Client: My target is an HIT domain-containing protein from Thermoplasmatales: MYDETCVFCREIANKGNAAFVYGNSNILAFMDNAPIEEGHVLVIPRNHYENIYDVDKDIYLELQLAVKRIAIAIRETLKTDGLNIGQNNGRVANQMVMHYHVHIIPRYYRKKINWERETARIDDLEIIATRIRAGIKEVEL

My starting design is a nanobody: QLQLVESGGGLVQAGGSMRLSCAASRNTEYYNMGWHRQAPGKQRELVAKILIGIADYADSVKGRFTISRDNTKNTVYLQMNSLKVEDTAVYYCAAKLGTSSDPYWGQGTQVTVSS

The predicted pose of the binder on its target:
């Protein structure tokens, strides 16, 4: 399932225009380019599903396991004090890209959330992604 | 800096088979890897690409060409079957990582299909 009007389908799944941290034929995970916090990751099904109501059961389960693996890696590699893991389903719930995605957002005791979500430098995203990828290899579920 | 070295090109009869290799100087697991070709007097065109286990092909080569990846060898392959004279070109390996970087390119390998 590919939707040409979906920016995640075109730019992420097709073109690879992302700093990836995890992936297989079903699931992709990559750095948010306008992060709430450094290390903010998005996890998506590779195929197009608009929201939690549309996503296939087996894909949903696999995606949640990937979220767990990535969260463990982020905590160890970035030394986070906590994580927010969340999703928005529907425009009224502030879903802005209509492709199902789960946010993993690092949290630190000495930092407040930056809700302005400024665009990150591409080189910084690649550096952080490389660290997280290395950490994921060490995770045992 | 990522370096790409293509090999496996040469002369082959129409209907024959050939496999190209693209050796990378480092791990390319999360790169969008591709094969492009440029025939004499023509623009360079995408032939096949592979991103995290999913391959995509130009219509002109679907069913005849197969792209694959061996991450333990940092190598991407292009298996070309049922070759046609129209497949004659210089074949280039390309690798792209990240959201905005220009691709890295290999030097190319000549494939010549004789009738």
């Amino acid at each position: 399932m590919y939707d040409e009007t979906c920016v995640f389908c075109r730019e992420i799944a097709n073109k690879g225009n992302a700093a990836f941290v995890y992936g297989n034929s079903n699931i992709l995970a990559f750095m948010d380019n306008a992060p709430i916090e450094e290390g903010h990751v998005l996890v998506i099904p590779r195929n197009h599903y608009e929201n939690i109501y549309d996503v296939d059961k087996d894909i949903y389960l696999e995606l949640q396991l990937a979220v767990k693996r990535i969260a463990i890696a982020i905590r160890e590699t970035l030394k986070t004090d906590g994580l927010n893991i969340g999703q928005n389903n529907g425009r009224v719930a502030n879903q802005m890209v209509m492709h199902y995605h789960v946010h993993i957002i690092p949290r630190y005791y000495r930092k407040k959330i930056n809700w302005e979500r400024e665009t990150a430098r591409i080189d910084d995203l690649e550096i952080i992604a490389t660290r997280i990828r290395a950490g994921i290899k060490e995770v045992e579920l | 800096q990522l370096q790409l070295v293509e090999s496996g090109g040469g002369l082959v009869q129409a209907g024959g088979s050939m496999r190209l290799s693209c050796a990378a100087s480092r791990n390319t697991e999360y790169y969008n890897m591709g094969w492009h070709r440029q025939a004499p007097g023509k623009q360079r065109e995408l032939v096949a690409k592979i991103l995290i286990g999913i391959a995509d092909y130009a219509d002109s080569v679907k069913g005849r060409f197969t792209i694959s990846r061996d991450n333990t060898k940092n190598t991407v392959y292009l298996q070309m079957n049922s070759l046609k004279v129209e497949d004659t070109a210089v074949y280039y390996c390309a690798a792209k990582l990240g959201t905005s970087s220009d691709p890295y390119w290999g030097q190319g390998t000549q494939v010549t299909v004789s009738s």

How does it sit on the target?

Consultant: All structures here are predicted, and each binding outcome is computed from them rather than measured. Numbering runs sequentially along each chain, without an antibody scheme.

In the binder's CDR1, Tyr30 lies against target Phe20, Val21, Tyr22 and Arg133. Binder Asn32 and Lys49 hydrogen-bond to the target loop carrying Asn14 and Lys15. In CDR2, Leu51, Ile52 and Ile54 cover a patch around target Phe20, Leu28 and Arg46. CDR3 reaches target Asn17, Ile122 and Glu126.

Client: What does Gly98Leu in the binder's CDR3 do?

Consultant: It makes a poorer predicted binder, so the start remains the running best. The Gly98 backbone hydrogen-bonds to target Glu126, whereas the leucine design cannot be placed reliably. There may be too little room for a side chain.

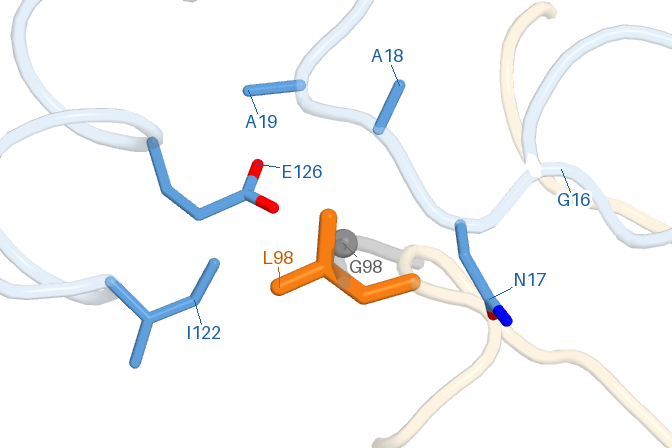
Gly98Leu is laid onto the earlier pose near target Ala18 and Glu126, with the old residue gray, the new orange and the target's residues blue. The close-ups each come from a single predicted structure, whose polar contacts are dashed; the discussion ignores those that don't recur across predictions.

Client: And Lys96Gln, in the same loop?

Consultant: This design is also a poorer predicted binder and is set aside. Lys96 hydrogen-bonds to target Asn17. With the shorter, neutral glutamine, no dependable arrangement emerges, leaving the cause uncertain.

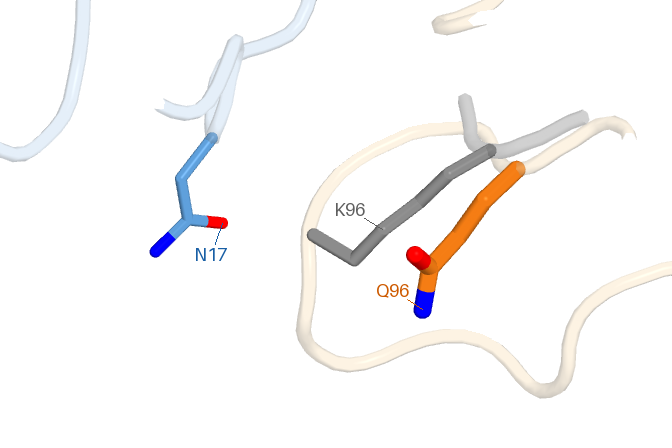
Lys96Gln is shown beside target Asn17.

Client: What about Ile52Phe in CDR2?

Consultant: That gives a better predicted binder, which becomes the running best. Both side chains rest against target Phe20, Gly23, Asn24 and Leu28. The aromatic ring probably fills this partly hydrophobic patch more fully, outweighing the loss of a backbone hydrogen bond to target Arg46 and of binder Leu51's contact with target Gly16.

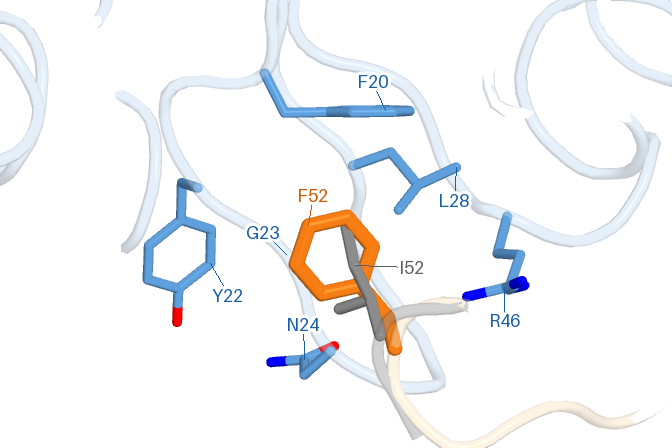
Ile52Phe is shown among target Phe20, Gly23, Asn24 and Leu28.

Client: How does Gly98Arg fare?

Consultant: It is a far poorer predicted binder, so glycine stays. In the running best, Gly98 only grazes target Gly16 through Ala19 and Glu126. Arginine could in principle pair with that glutamate, yet the design finds no convincing placement. As with leucine, bulk or lost backbone flexibility may be responsible.

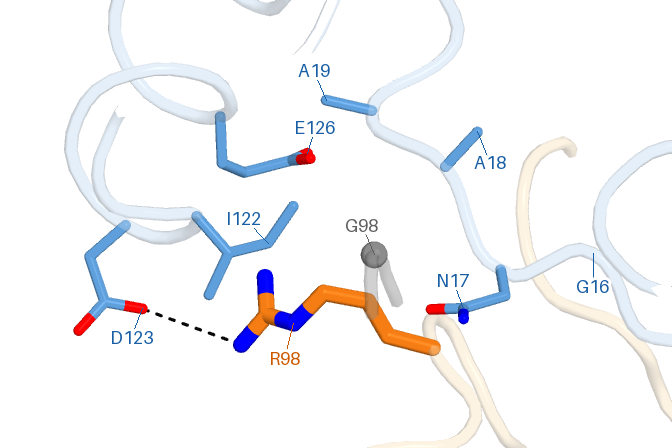
Gly98Arg is shown near target Ala18, Asp123 and Glu126.

Client: What happens with Ile54Val in CDR2?

Consultant: The result is a better predicted binder, and valine is carried forward. Though one carbon smaller, it keeps isoleucine's contacts with target Ser25 and Arg46, while binder Tyr30 loses contact with target Tyr22. These contacts do not explain the gain.

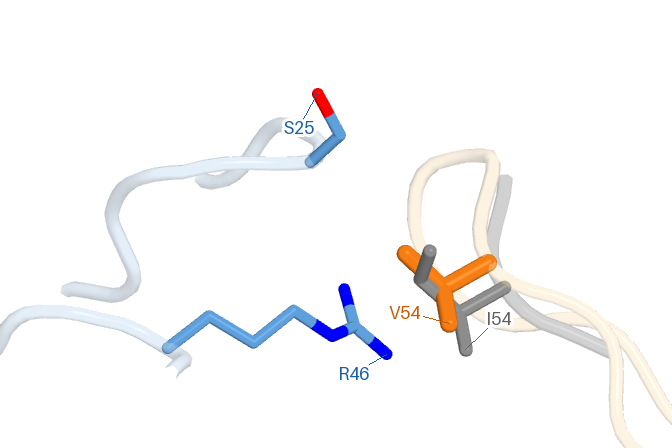
Ile54Val is shown beside target Ser25 and Arg46.

Client: And Thr99Glu in CDR3?

Consultant: A better predicted binder again, this becomes the running best. Thr99 lies against target Ile122. Glutamate keeps that contact and also touches and hydrogen-bonds to target Asn33, so its longer polar side chain may help through added reach.

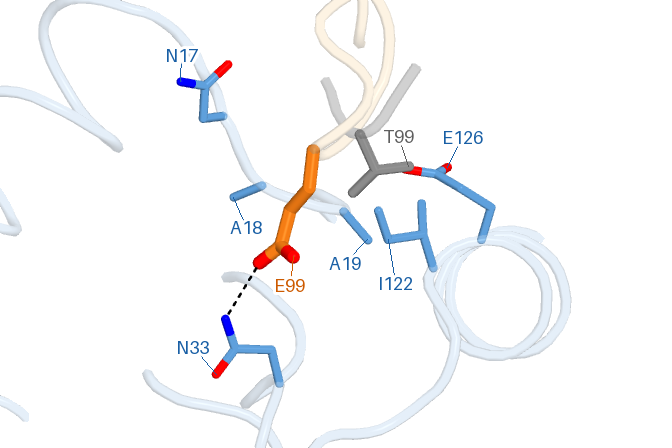
Thr99Glu is shown with target Asn33, Ile122 and Glu126.

Client: What if Lys96Gln and Leu97Thr come together?

Consultant: Together they make a far better predicted binder, and both are kept. Gln96 settles against target Gly16 and Asn17, replacing lysine's hydrogen bond. Thr97 only skims target Glu126, where leucine was in firm contact. Binder Asn32 gains packing against target Lys15. Binder Glu99 leaves target Asn33 and Ile122 for Glu126, despite their like charges.

The smaller side chains may let CDR3 reseat. Neither mutation can take sole credit: Lys96Gln alone hurt the starting design, other positions have changed since, and Leu97Thr never appears alone.

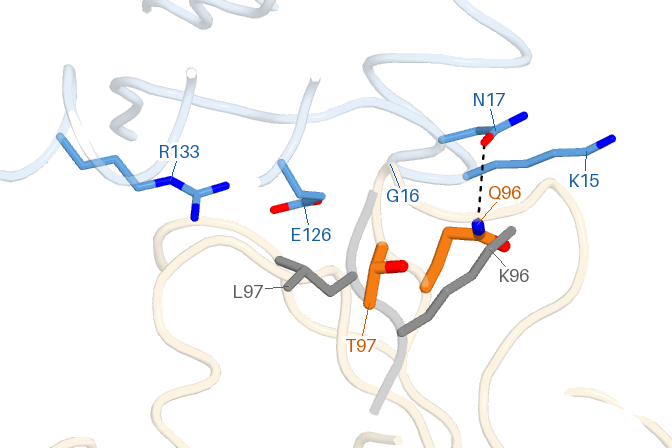
Lys96Gln and Leu97Thr are shown near target Gly16, Asn17 and Glu126.

Client: How about Lys49Leu in CDR2?

Consultant: That design is a far poorer predicted binder, so lysine stays. Lys49 lies against target Asn14 and hydrogen-bonds to both its backbone and its side chain. Leucine's side chain cannot form such bonds and hardly reaches it, which probably explains the drop. Binder Thr97 gains hydrogen bonds to target Ala18 and Glu126, but binder Gly98 loses its own to that glutamate.

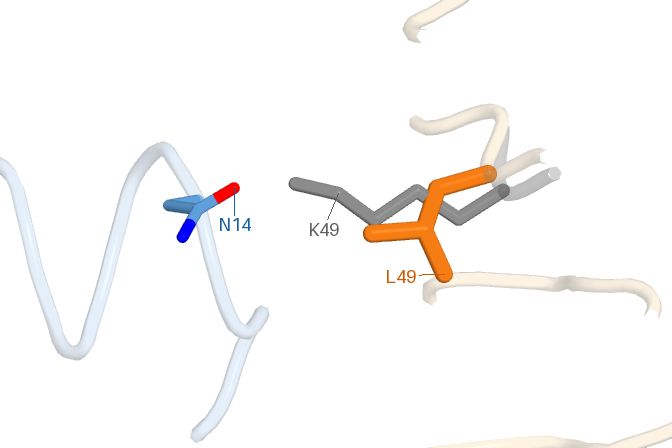
Lys49Leu is shown beside target Asn14.

Client: What does Ser101Thr in CDR3 do?

Consultant: It yields a poorer predicted binder and is not kept. Ser101 just brushes target Asn17, and threonine makes no lasting target contact. Binder Glu99 also stops resting on target Glu126, so the added methyl group may act indirectly through the loop's shape.

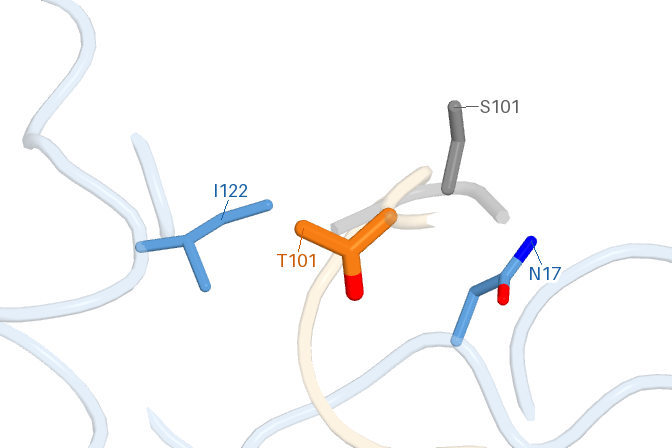
Ser101Thr is shown with target Asn17 and Ile122.

Client: And Leu51Val in CDR2?

Consultant: Valine makes this a far poorer predicted binder, leaving the running best unchanged. Leu51 presses against target Phe20 while its backbone hydrogen-bonds to target Arg46. The valine design has no trustworthy placement. Branching next to the backbone may suit this position badly.

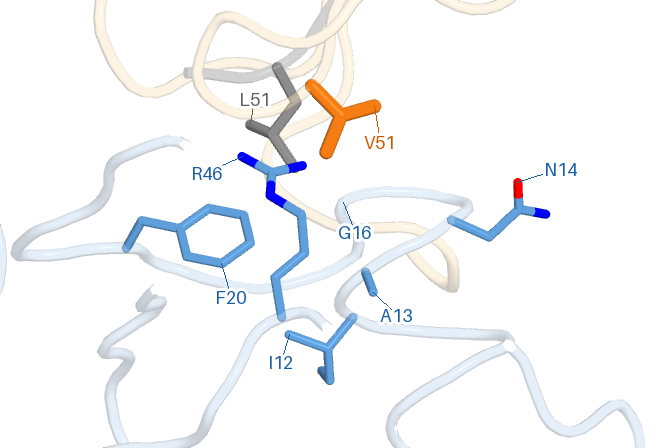
Leu51Val is laid onto the earlier pose near target Phe20 and Arg46.

Client: What about Asn32His in CDR1?

Consultant: It is a far poorer predicted binder, so asparagine remains. Asn32 hydrogen-bonds to the backbone of target Asn14 and Lys15, while histidine holds only the latter. Binder Glu99 gains contacts with target Lys15 and Asn17, but binder Glu29 loses its salt bridge to target Lys137. Binder Phe52 and Gln96 also come away from target Tyr22 and Asn17, respectively. The larger ring seems to shift the whole interface.

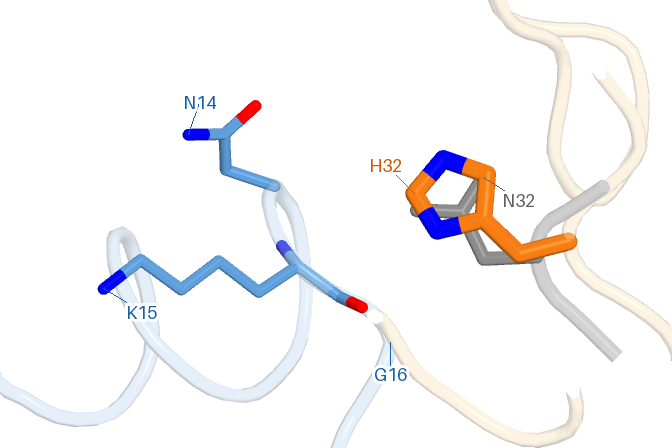
Asn32His is shown beside target Asn14, Lys15 and Gly16.

Client: How do Tyr30Arg and Lys49Gly fare together?

Consultant: The pair produces a far poorer predicted binder, and neither is kept. It removes both the ring lying on target Phe20, Val21 and Arg133 and the amine bonding to target Asn14, and the complex cannot be modelled with confidence. Either loss could matter, and their shares cannot be separated.

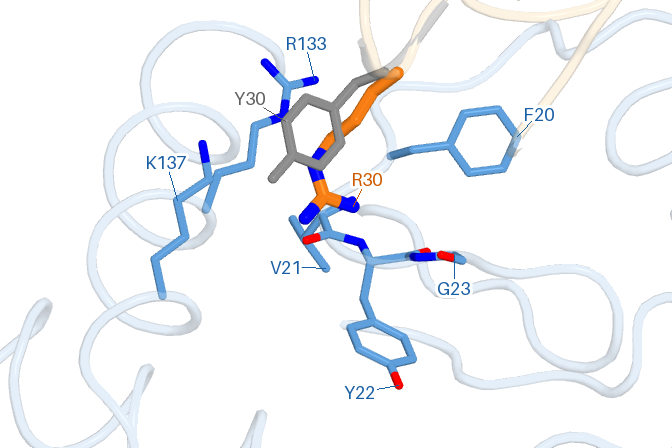
Tyr30Arg is laid onto the earlier pose near target Phe20, Val21 and Arg133.

Client: And Tyr31Asp in CDR1 with Leu51Ile?

Consultant: This too is a far poorer predicted binder, so the running best stands. Tyr31 has only a glancing contact with target Glu126, and aspartate has no consistent partner. Ile51 keeps leucine's contacts with target Phe20 and Arg46. Farther off, binder Gly98 loses its backbone hydrogen bonds to target Ala18 and Glu126. The new negative charge or the altered branching could be the cause.

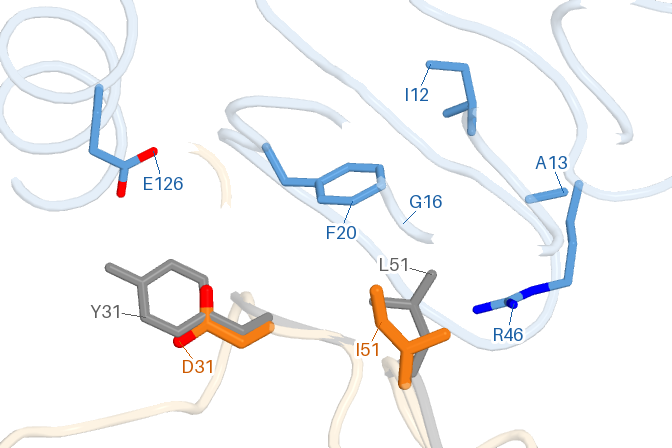
Tyr31Asp and Leu51Ile are shown with target Phe20, Arg46 and Glu126.

Client: What does Phe52Leu do?

Consultant: It gives a poorer predicted binder, so phenylalanine stays. Phe52 now touches target Phe20, Tyr22, Gly23, Asn24 and Leu28. Leucine gains a backbone hydrogen bond to target Arg46 but lets go of target Tyr22 and Asn24, suggesting that coverage matters more. Binder Gly98 also loses its bond to target Glu126.

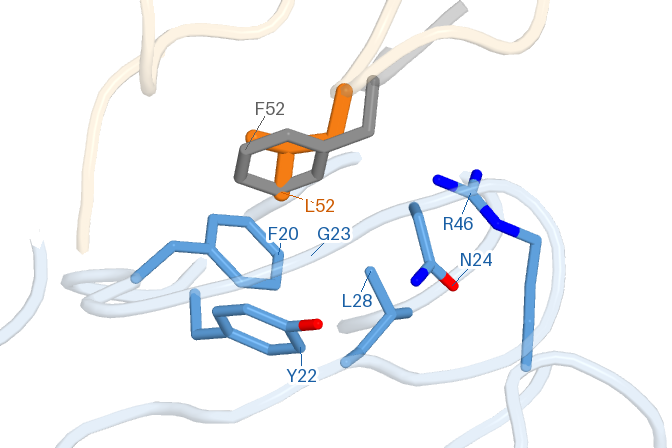
Phe52Leu is shown among target Phe20, Tyr22, Asn24 and Arg46.

Client: And Phe52Ile?

Consultant: Restoring the starting residue makes a far poorer predicted binder, and it is dropped. Isoleucine regains the backbone bond to target Arg46 but loses target Tyr22. Binder Tyr30 picks up that tyrosine, and binder Leu51 reaches target Ala13 and Gly16. However, binder Glu29 loses its salt bridge and binder Gly98 its bond to target Glu126. The ring may help position the other loops.

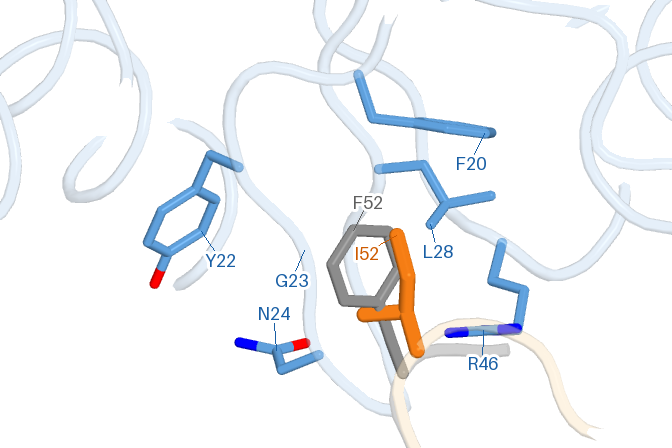
Phe52Ile is shown among target Phe20, Tyr22, Leu28 and Arg46.

Client: Which design is best overall?

Consultant: The one carrying Ile52Phe, Ile54Val, Lys96Gln, Leu97Thr and Thr99Glu. It is a far better predicted binder than the start, with a confidently modelled interface. Its sequence is: QLQLVESGGGLVQAGGSMRLSCAASRNTEYYNMGWHRQAPGKQRELVAKILFGVADYADSVKGRFTISRDNTKNTVYLQMNSLKVEDTAVYYCAAQTGESSDPYWGQGTQVTVSS

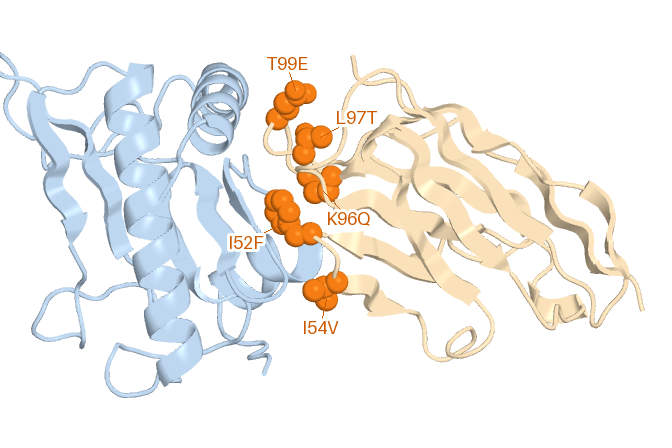
The final complex shows the target in pale blue and the binder in pale orange, with side chains that differ from the start as orange spheres.

Client: What does this target want from a binder?

Consultant: Around target Phe20, the predictions favor hydrophobic cover from binder Tyr30, Leu51 and an aromatic Phe52, with a compact Val54 alongside. At target Asn14 and Lys15, they favor the hydrogen-bond donors of binder Asn32 and Lys49. In CDR3 they favor Gln96 paired with Thr97, glutamate at 99, serine at 101, and Gly98, whose backbone meets target Ala18 and Glu126.

On the binder, they disfavor bulky residues at 98, histidine at 32, loss of the amine at 49, valine at 51, and leucine or isoleucine in place of the ring at 52.